# Nanobody mutations against a Kutzneria DUF721 domain-containing protein

Target, a DUF721 domain-containing protein from Kutzneria: MTTIAEPIVLRALPDYEPKPGPPPRPTHLARRRLRVVADPPPASPPVGEVPPAVASRIRNLINQVLEAIDGRRPVVQLRQQFTPTAYGSIETRARGRTTTHRSRLRSLHAQQPVEGIVEACGIAEIDTRLRALAAQFEVREPLRCNVFRVL

Starting nanobody (VHH), numbered sequentially along the chain: QLQLQESGPGLVKPSETLSLTCTVSGGSVSGEYILNGWIRQPPGKGLEWIGHIFNGESTLYNPSLENRVTISVDTSKNQFSLKLSSVTAADTAVYYCARDVYDEETDTSHMYRGQGTLVTVSS

Backbone model:
């Protein structure tokens, strides 16, 4: 039986929070356009997953960098959490900036190629323009960013 | 519904160039707010990003690979590609194409990943 709901609306179904029994369609979710969950559950590659708590810490640190780039956070507050090279990169991008638009992280995904090292990439809105970012973090207390690049 | 499909040789000789293509169906390979790229998983290790091309134009590569990596888009075939030069056995991995699209209408992002293709670097 063919049905209707093409991606309209929203499938009144759960969204990004998938699971297990395949969700139906009317989810509130989106869009008559591209709308899919992140992907079929991968064969669960056991090694290299980023724990949710670590992912949250990374997202928080990236948001702090965006605040610094906006001039809403003193860059020096980040000094302990960045290598000198990564810190200099942030400092250069933040220099002289005064902006009325708040930068926002729009997407982020992260992988852990070896234990304790997380690589992240995604899209951020900076100065009303969407930019790609990439970063590498060392999981420790406090979290440390080894590389931070914005395109 | 958007789908990604990897294609390319499963066996590559050392020192040669690994070349893979990802075909996008159900959507355009390029456009605003689109990040298309490649991830790999060597045997017994975690996932490692290789690089991405943003909006079909700007590339951002993993620094550990950037001297050997090229990602490009072919809009006429609705595909994007990976070339990794000078391969060694350490480049043996399952390679996945991936795509992240920001949907401005709903203020959400959508992530897609192919099924993966094993590439073995061996004499």
């Amino acid at each position: 039986m063919t049905t209707i709901a093409e991606p309209i609306v929203l499938r009144a179904l759960p969204d990004y929070e998938p699971k297990p029994g395949p969700p139906p369609r009317p989810t509130h979710l989106a869009r008559r356009r591209l709308r899919v969950v992140a992907d079929p559950p991968p064969a669960s590659p056991p090694v290299g997953e980023v724990p949710p708590a670590v992912a949250s810490r990374i997202r928080n640190l990236i948001n702090q960098v965006l605040e610094a780039i906006d001039g809403r956070r003193p860059v020096v507050q980040l000094r302990q959490q960045f290598t000198p090279t990564a810190y200099g990169s942030i400092e250069t991008r933040a220099r002289g900036r005064t902006t009325t638009h708040r930068s926002r992280l729009r997407s982020l995904h992260a992988q852990q190629p070896v234990e304790g090292i997380v690589e992240a990439c995604g899209i951020a809105e900076i100065d009303t323009r969407l930019r790609a970012l990439a970063a590498q973090f060392e999981v420790r207390e406090p979290l440390r960013c080894n590389v931070f690049r914005v395109l | 519904q958007l789908q990604l499909q990897e294609s390319g040789p499963g066996l590559v000789k050392p020192s040669e160039t690994l070349s893979l293509t990802c075909t996008v169906s159900g959507g355009s390979v390029s456009g605003e707010y689109i990040l298309n790229g490649w991830i790999r998983q060597p045997p017994g290790k975690g996932l490692e990003w290789i690089g991405h091309i943003f909006n079909g134009e700007s590339t951002l590569y993993n620094p550990s690979l950037e001297n050997r990596v090229t990602i490009s888009v072919d809009t006429s075939k609705n595909q994007f590609s990976l070339k990794l030069s000078s391969v060694t056995a350490a480049d043996t991995a399952v390679y996945y194409c991936a795509r992240d699209v920001y949907d401005e209408e709903t203020d959400t992002s959508h992530m897609y990943r192919g099924q993966g293709t094993l590439v073995t670097v061996s004499s």

All structures and binding effects described here were predicted by computation, and none was measured in an experiment.

## Glu104 to Arg

Changing Glu104 to Arg in the binder's CDR3 gave a better predicted binder. The glutamate had made no consistent contact with the target, whereas the arginine formed a salt bridge with target Glu125 and a hydrogen bond to the backbone of target Thr128, and the binder shifted position. A long, positive side chain probably suited this spot because it could reach both an acid and the nearby backbone. This variant became the parent sequence.

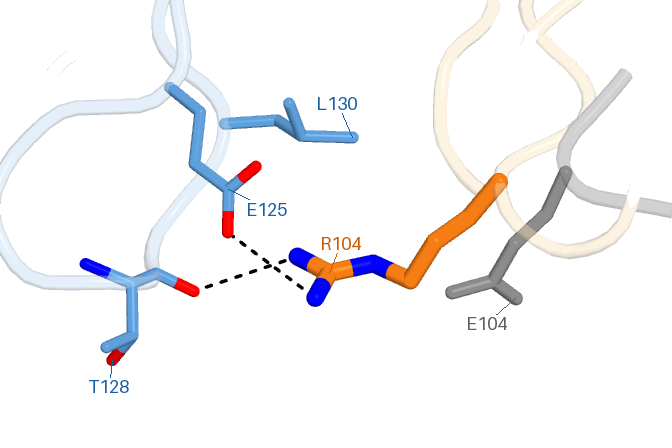
Binder Glu104 (gray) to Arg (orange) with target Glu125, Thr128 and Leu130 (blue), the old binder overlaid on the new pose. In every panel, a dashed line is a polar contact in that particular model; the text counts only contacts that most of the models share.

## Asp100 to Tyr

With Asp100 to Tyr in CDR3, computed binding went down sharply. The aspartate had hydrogen-bonded to target Ser107 and His109 and rested against the histidine, while the tyrosine variant could not be placed on the target with confidence. A bulky ring was probably unable to reproduce the close polar contacts of a short carboxylate. The parent sequence kept Asp100.

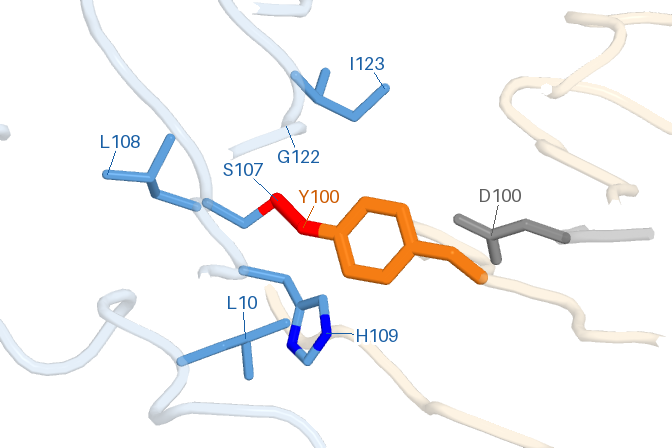
Binder Asp100 to Tyr, shown with target Ser107, His109 and neighboring residues.

## His52 to Trp

The CDR2 mutation His52 to Trp left predicted affinity about the same. Either ring lay against target Cys121. The binder moved and its framework Trp49 gained a hydrogen bond to target Glu119, with no net benefit. The site appeared to accept a larger ring without needing one, and His52 stayed.

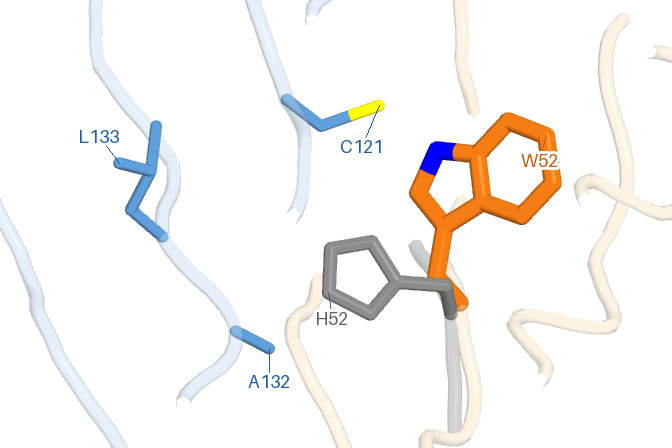
Binder His52 to Trp beside target Cys121, Ala132 and Leu133.

## Tyr112 to Ile

Tyr112 to Ile, at the end of CDR3, scored about level with the parent sequence. The tyrosine had leaned on target Pro7, but in the shifted complex the isoleucine found no lasting partner. This suggested that the contact between ring and proline contributed little. The mutation was not carried forward.

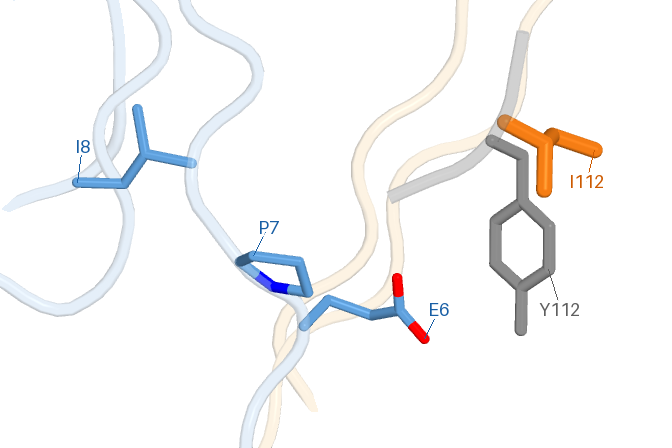
Binder Tyr112 to Ile with target Glu6, Pro7 and Ile8.

## Ser109 to Thr

The calculation disfavored Ser109 to Thr in CDR3. The serine had only grazed target Arg106 and Ser107, yet the threonine variant had no reliably modelled binding position. Such light contacts did not explain the loss. Threonine keeps the hydroxyl and adds a methyl branch close to the backbone, which may have crowded the site or altered the loop. Ser109 was retained.

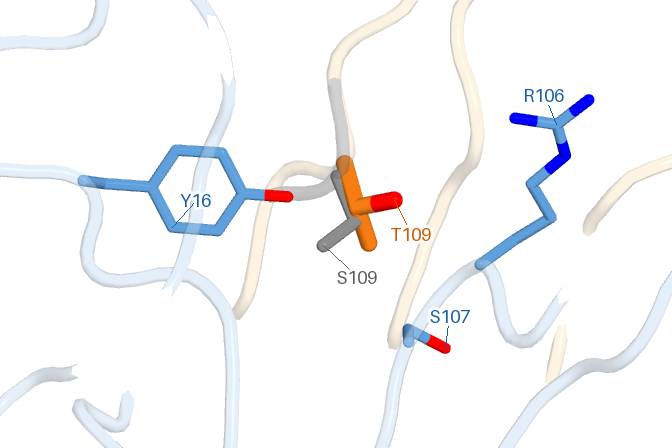
Binder Ser109 to Thr, overlaid on the earlier pose, with target Tyr16, Arg106 and Ser107.

## Leu35 to Asp

Predicted affinity was much lower after Leu35 to Asp in CDR1. The leucine had sat against Gly122 and Ile123 on a target strand, and with aspartate the arrangement of the complex became uncertain. The likely cost was twofold: a hydrophobic contact was removed, and a charge would have had to shed water to face a nonpolar surface. Leucine remained in the parent sequence.

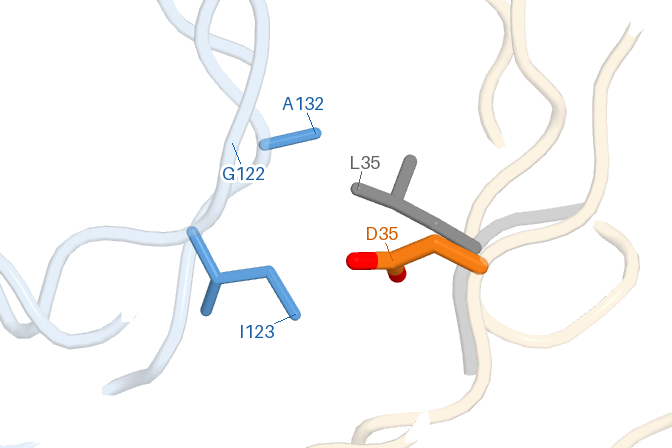
Binder Leu35 to Asp, superimposed on the earlier pose, with target Gly122, Ile123 and Ala132.

## Tyr102 to Arg

Mutating Tyr102 to Arg in CDR3 produced a far poorer predicted binder. The tyrosine had hydrogen-bonded to target Arg106 and lain against both that residue and target Leu130. No dependable complex emerged for the variant. Arginine gave up the aromatic ring and would have brought a positive charge close to target Arg106, either of which could have hurt. The mutation was dropped.

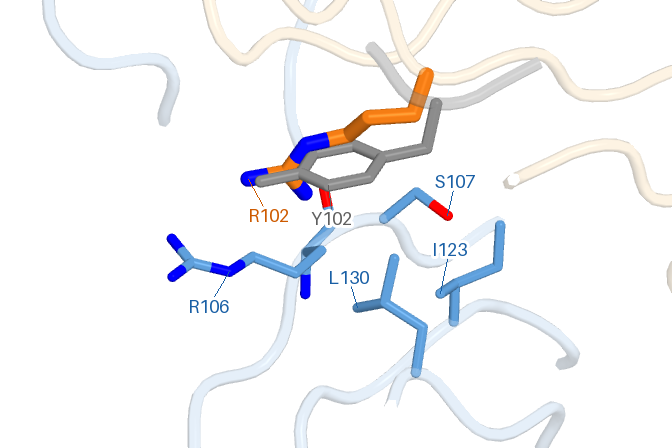
Binder Tyr102 to Arg, placed on the earlier pose, with target Arg106, Ser107, Ile123 and Leu130.

## Tyr102 to Ile

At the same position, Tyr102 to Ile scored far below the parent sequence. This variant also lacked a trustworthy placement, although it added no charge, so repulsion alone could not account for both results. The position seemed to need what tyrosine combines: a flat ring to lie against target Arg106 and Leu130, and a polar tip for hydrogen bonding. Tyr102 was kept.

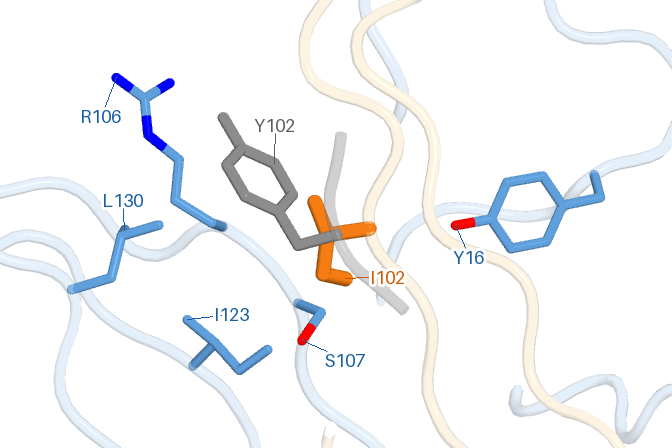
Binder Tyr102 to Ile, overlaid on the earlier pose, with target residues including Arg106, Ile123 and Leu130.

## Arg104 to Tyr

Computed binding went down when the binder's Arg104 was changed to Tyr. The arginine had paired with target Glu125 and hydrogen-bonded to the backbone of target Thr128, and without it the binding geometry was uncertain. Arginine had now scored above both an acidic residue and a large neutral one, which pointed to positive charge as more important than bulk. The parent sequence was unchanged.

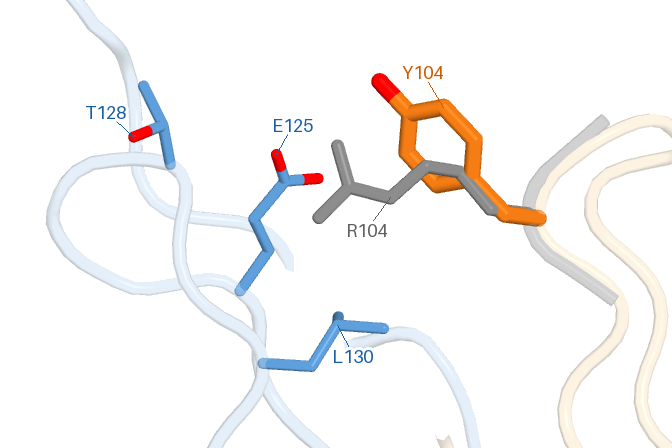
Binder Arg104 to Tyr, set on the earlier pose, with target Glu125, Thr128 and Leu130.

## Ser109 to Val

Ser109 to Val in CDR3 was strongly disfavored by the calculation. The variant could not be positioned reliably, and serine's faint contact with target Arg106 and Ser107 again offered little explanation. Valine is branched like threonine but has no hydroxyl, and it cost more. One reading was that branching was unwelcome here and that losing the polar group added to the penalty. Serine stayed.

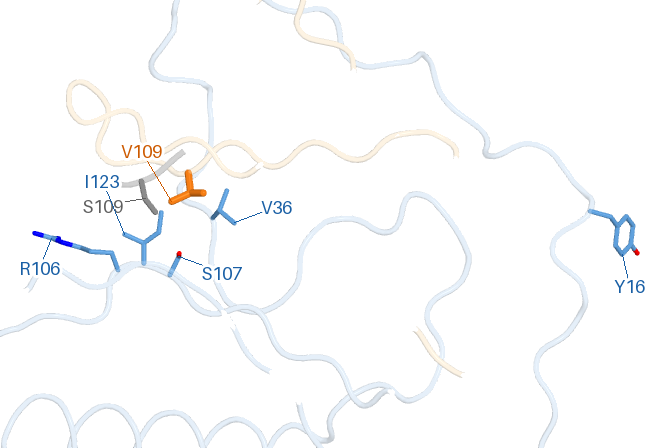
Binder Ser109 to Val with target Tyr16, Val36, Arg106, Ser107 and Ile123.

## Met111 to Tyr

Predicted affinity was much higher after Met111 to Tyr in CDR3. The methionine had touched target His109 and made a main-chain hydrogen bond with the backbone of target Ile8. Tyrosine kept the His109 contact without that bond. The binder also repositioned, and its Asp107 gained a salt bridge with the target's Arg104.

A rigid aromatic ring may have fitted against the histidine better than a flexible methionine did, although the rearrangement could also have contributed. The variant, carrying binder Arg104 and Tyr111, became the parent sequence.

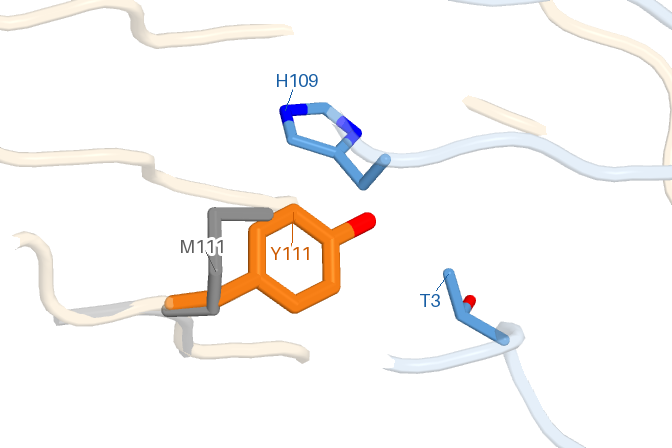
Binder Met111 to Tyr with target Thr3 and His109, the old binder superimposed on the new pose.

## Tyr111 to Phe

The step from Tyr111 to Phe gave a poorer predicted binder. Phenylalanine still met target His109, but the binder shifted and its Trp49 lost contact with target Cys121. Since the two side chains differ only by a hydroxyl, that group appeared to matter, perhaps by influencing how the binder sat. The contacts showed no hydrogen-bond partner that would explain its role. Tyr111 was retained.

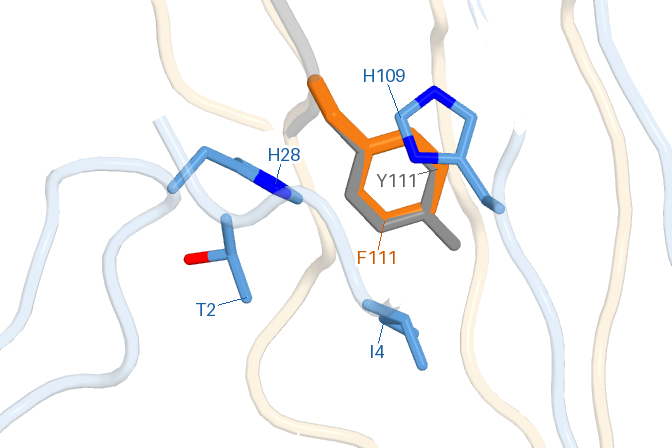
Binder Tyr111 to Phe with target Thr2, Ile4, His28 and His109, the old binder overlaid on the new pose.

## Tyr33 to Gly

With Tyr33 to Gly in CDR1, computed binding went up. The tyrosine had rested on target Leu130, while glycine only brushed target Ile123 and Leu130. As the binder resettled, its Leu60 gained contact with target Ala134 and its Tyr111 with target Pro7. The salt bridge between binder Asp107 and target Arg104 disappeared, so it was apparently dispensable.

The local contacts did not explain the gain. Removing the ring, or freeing the backbone, may have let the rest of the interface sit more comfortably. Gly33 was carried into the parent sequence.

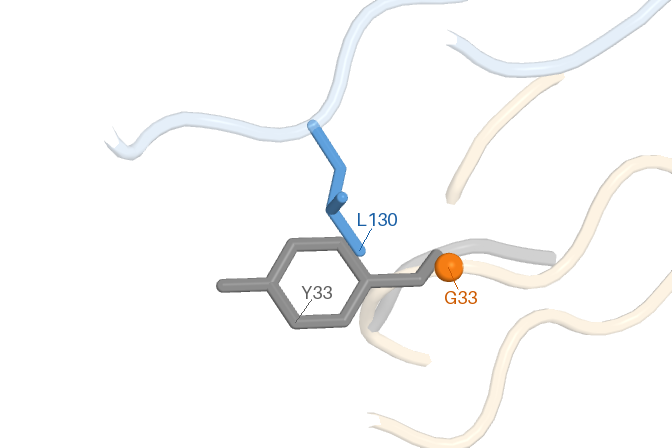
Binder Tyr33 to Gly beside target Leu130, the old binder placed on the new pose.

## Tyr112 to Trp

Tyr112 to Trp in CDR3 made no appreciable difference to predicted affinity. In the current parent sequence the tyrosine lay against target Thr2. Tryptophan only skimmed target Ala5, and the accompanying shift separated binder Tyr111 from target Pro7. The larger ring seemed to find no useful extra surface and was not adopted.

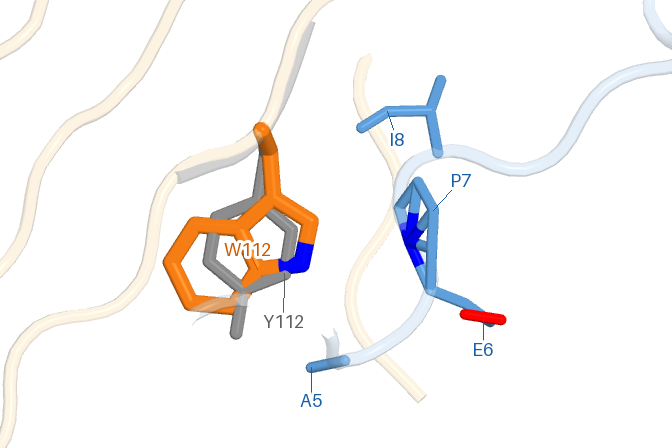
Binder Tyr112 to Trp with target Ala5, Glu6, Pro7 and Ile8, the old binder overlaid on the new pose.

## Tyr112 to Arg

The calculation was essentially indifferent to Tyr112 to Arg. The binder moved, the contact with target Thr2 was lost, and the arginine made no persistent contact in its place. Aliphatic, aromatic and charged replacements had all been neutral here, suggesting that this residue's contacts with the target's N-terminal segment carried little weight. Tyrosine was left in place.

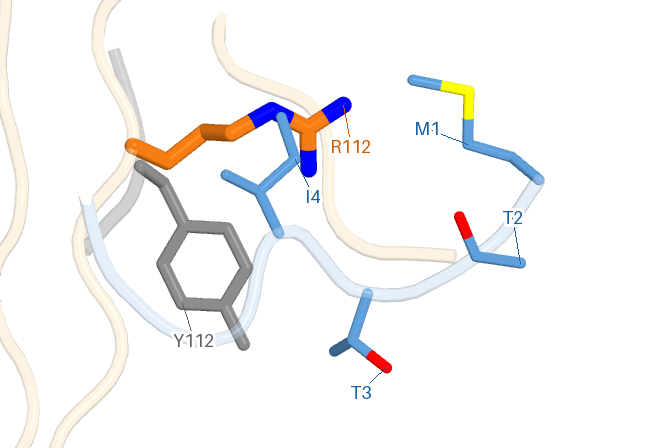
Binder Tyr112 to Arg with target Met1, Thr2, Thr3 and Ile4.

## Thr108 to Phe

Computed binding held roughly steady after Thr108 to Phe in CDR3. Neither side chain engaged the target consistently, so the added hydrophobic surface presumably had nothing to cover. In the shifted complex, binder Leu60 lost its contact with target Ala134 and binder Tyr111 its contact with target Pro7, at no evident cost. The parent sequence kept Thr108.

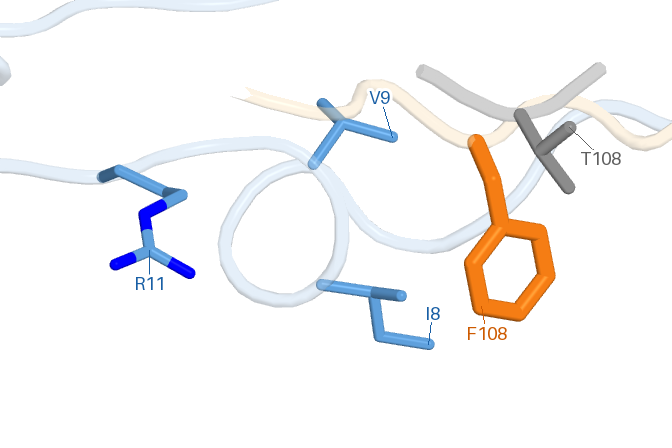
Binder Thr108 to Phe with target Ile8, Val9 and Arg11.

## Val101 to Tyr

Changing Val101 to Tyr in CDR3 gave a predicted binder about as good as the parent sequence. Although it lay between the binder's sensitive Asp100 and Tyr102, this position made no stable target contact with either side chain. The binder shifted and its Tyr111 again parted from target Pro7. Adjacent side chains often point in different directions, which may explain the tolerance. The mutation was not kept.

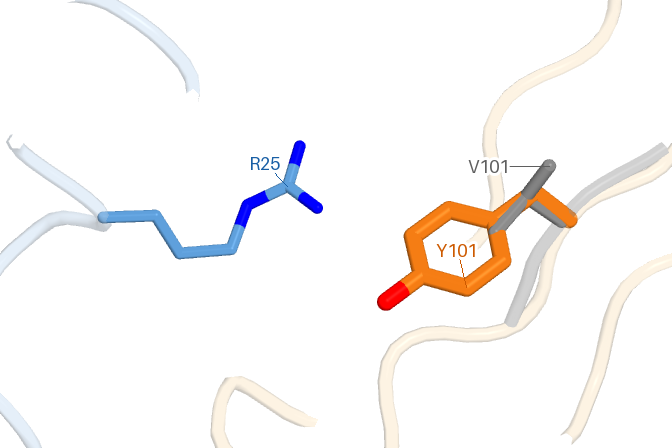
Binder Val101 to Tyr with target Arg25, the old binder superimposed on the new pose.

## Tyr33 to Gly, Glu104 to Arg and Met111 to Tyr together

The highest-ranked design carried these three mutations. It was a far better predicted binder than the starting nanobody, and its interface was modelled with confidence.

Its sequence: QLQLQESGPGLVKPSETLSLTCTVSGGSVSGEGILNGWIRQPPGKGLEWIGHIFNGESTLYNPSLENRVTISVDTSKNQFSLKLSSVTAADTAVYYCARDVYDRETDTSHYYRGQGTLVTVSS

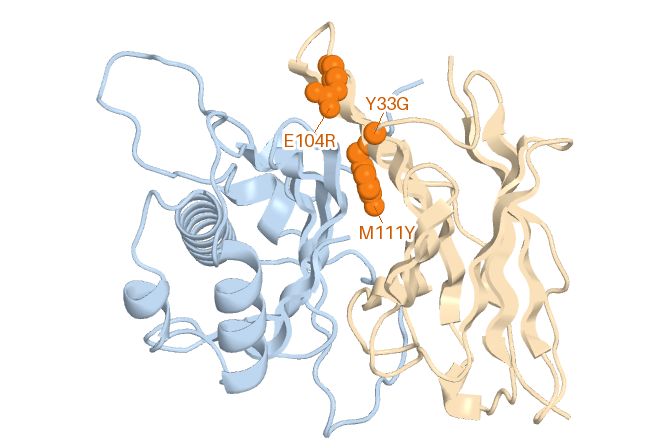
The whole final complex, with the target in pale blue, the binder in pale orange and the side chains that differ from the start as orange spheres.

## What the predictions favored against this target

The predictions favored a CDR3 matched to the polar residues on the target's strands. At binder position 100, that meant a short aspartate hydrogen-bonding to target Ser107 and His109. Position 102 suited a tyrosine, which bonded to target Arg106 and covered target Ile123 and Leu130. Position 104 did best with a positive arginine reaching target Glu125 and the Thr128 backbone. At position 111, against target His109, tyrosine was preferred to both methionine and phenylalanine.

Elsewhere, the calculation favored a hydrophobic leucine at binder position 35, over target Gly122 and Ile123, and small residues at positions 33 and 109, namely glycine and serine. The modelled interface also included binder Trp49, Phe54 and Leu60 lying on the target's strands, a hydrogen bond from binder Asn62 to target Glu119, and a salt bridge from binder Glu66 to target Arg149. Those five residues were never mutated, so their individual importance was untested.

The changes to avoid in the binder, on these predictions, were an acid at position 35, a bulky ring at 100, loss of the tyrosine at 102 or 111, loss of the positive charge at 104, and a branched side chain at 109. Larger aromatic residues at 52, 101, 108 and 112 were tolerated but left predicted affinity about where it was.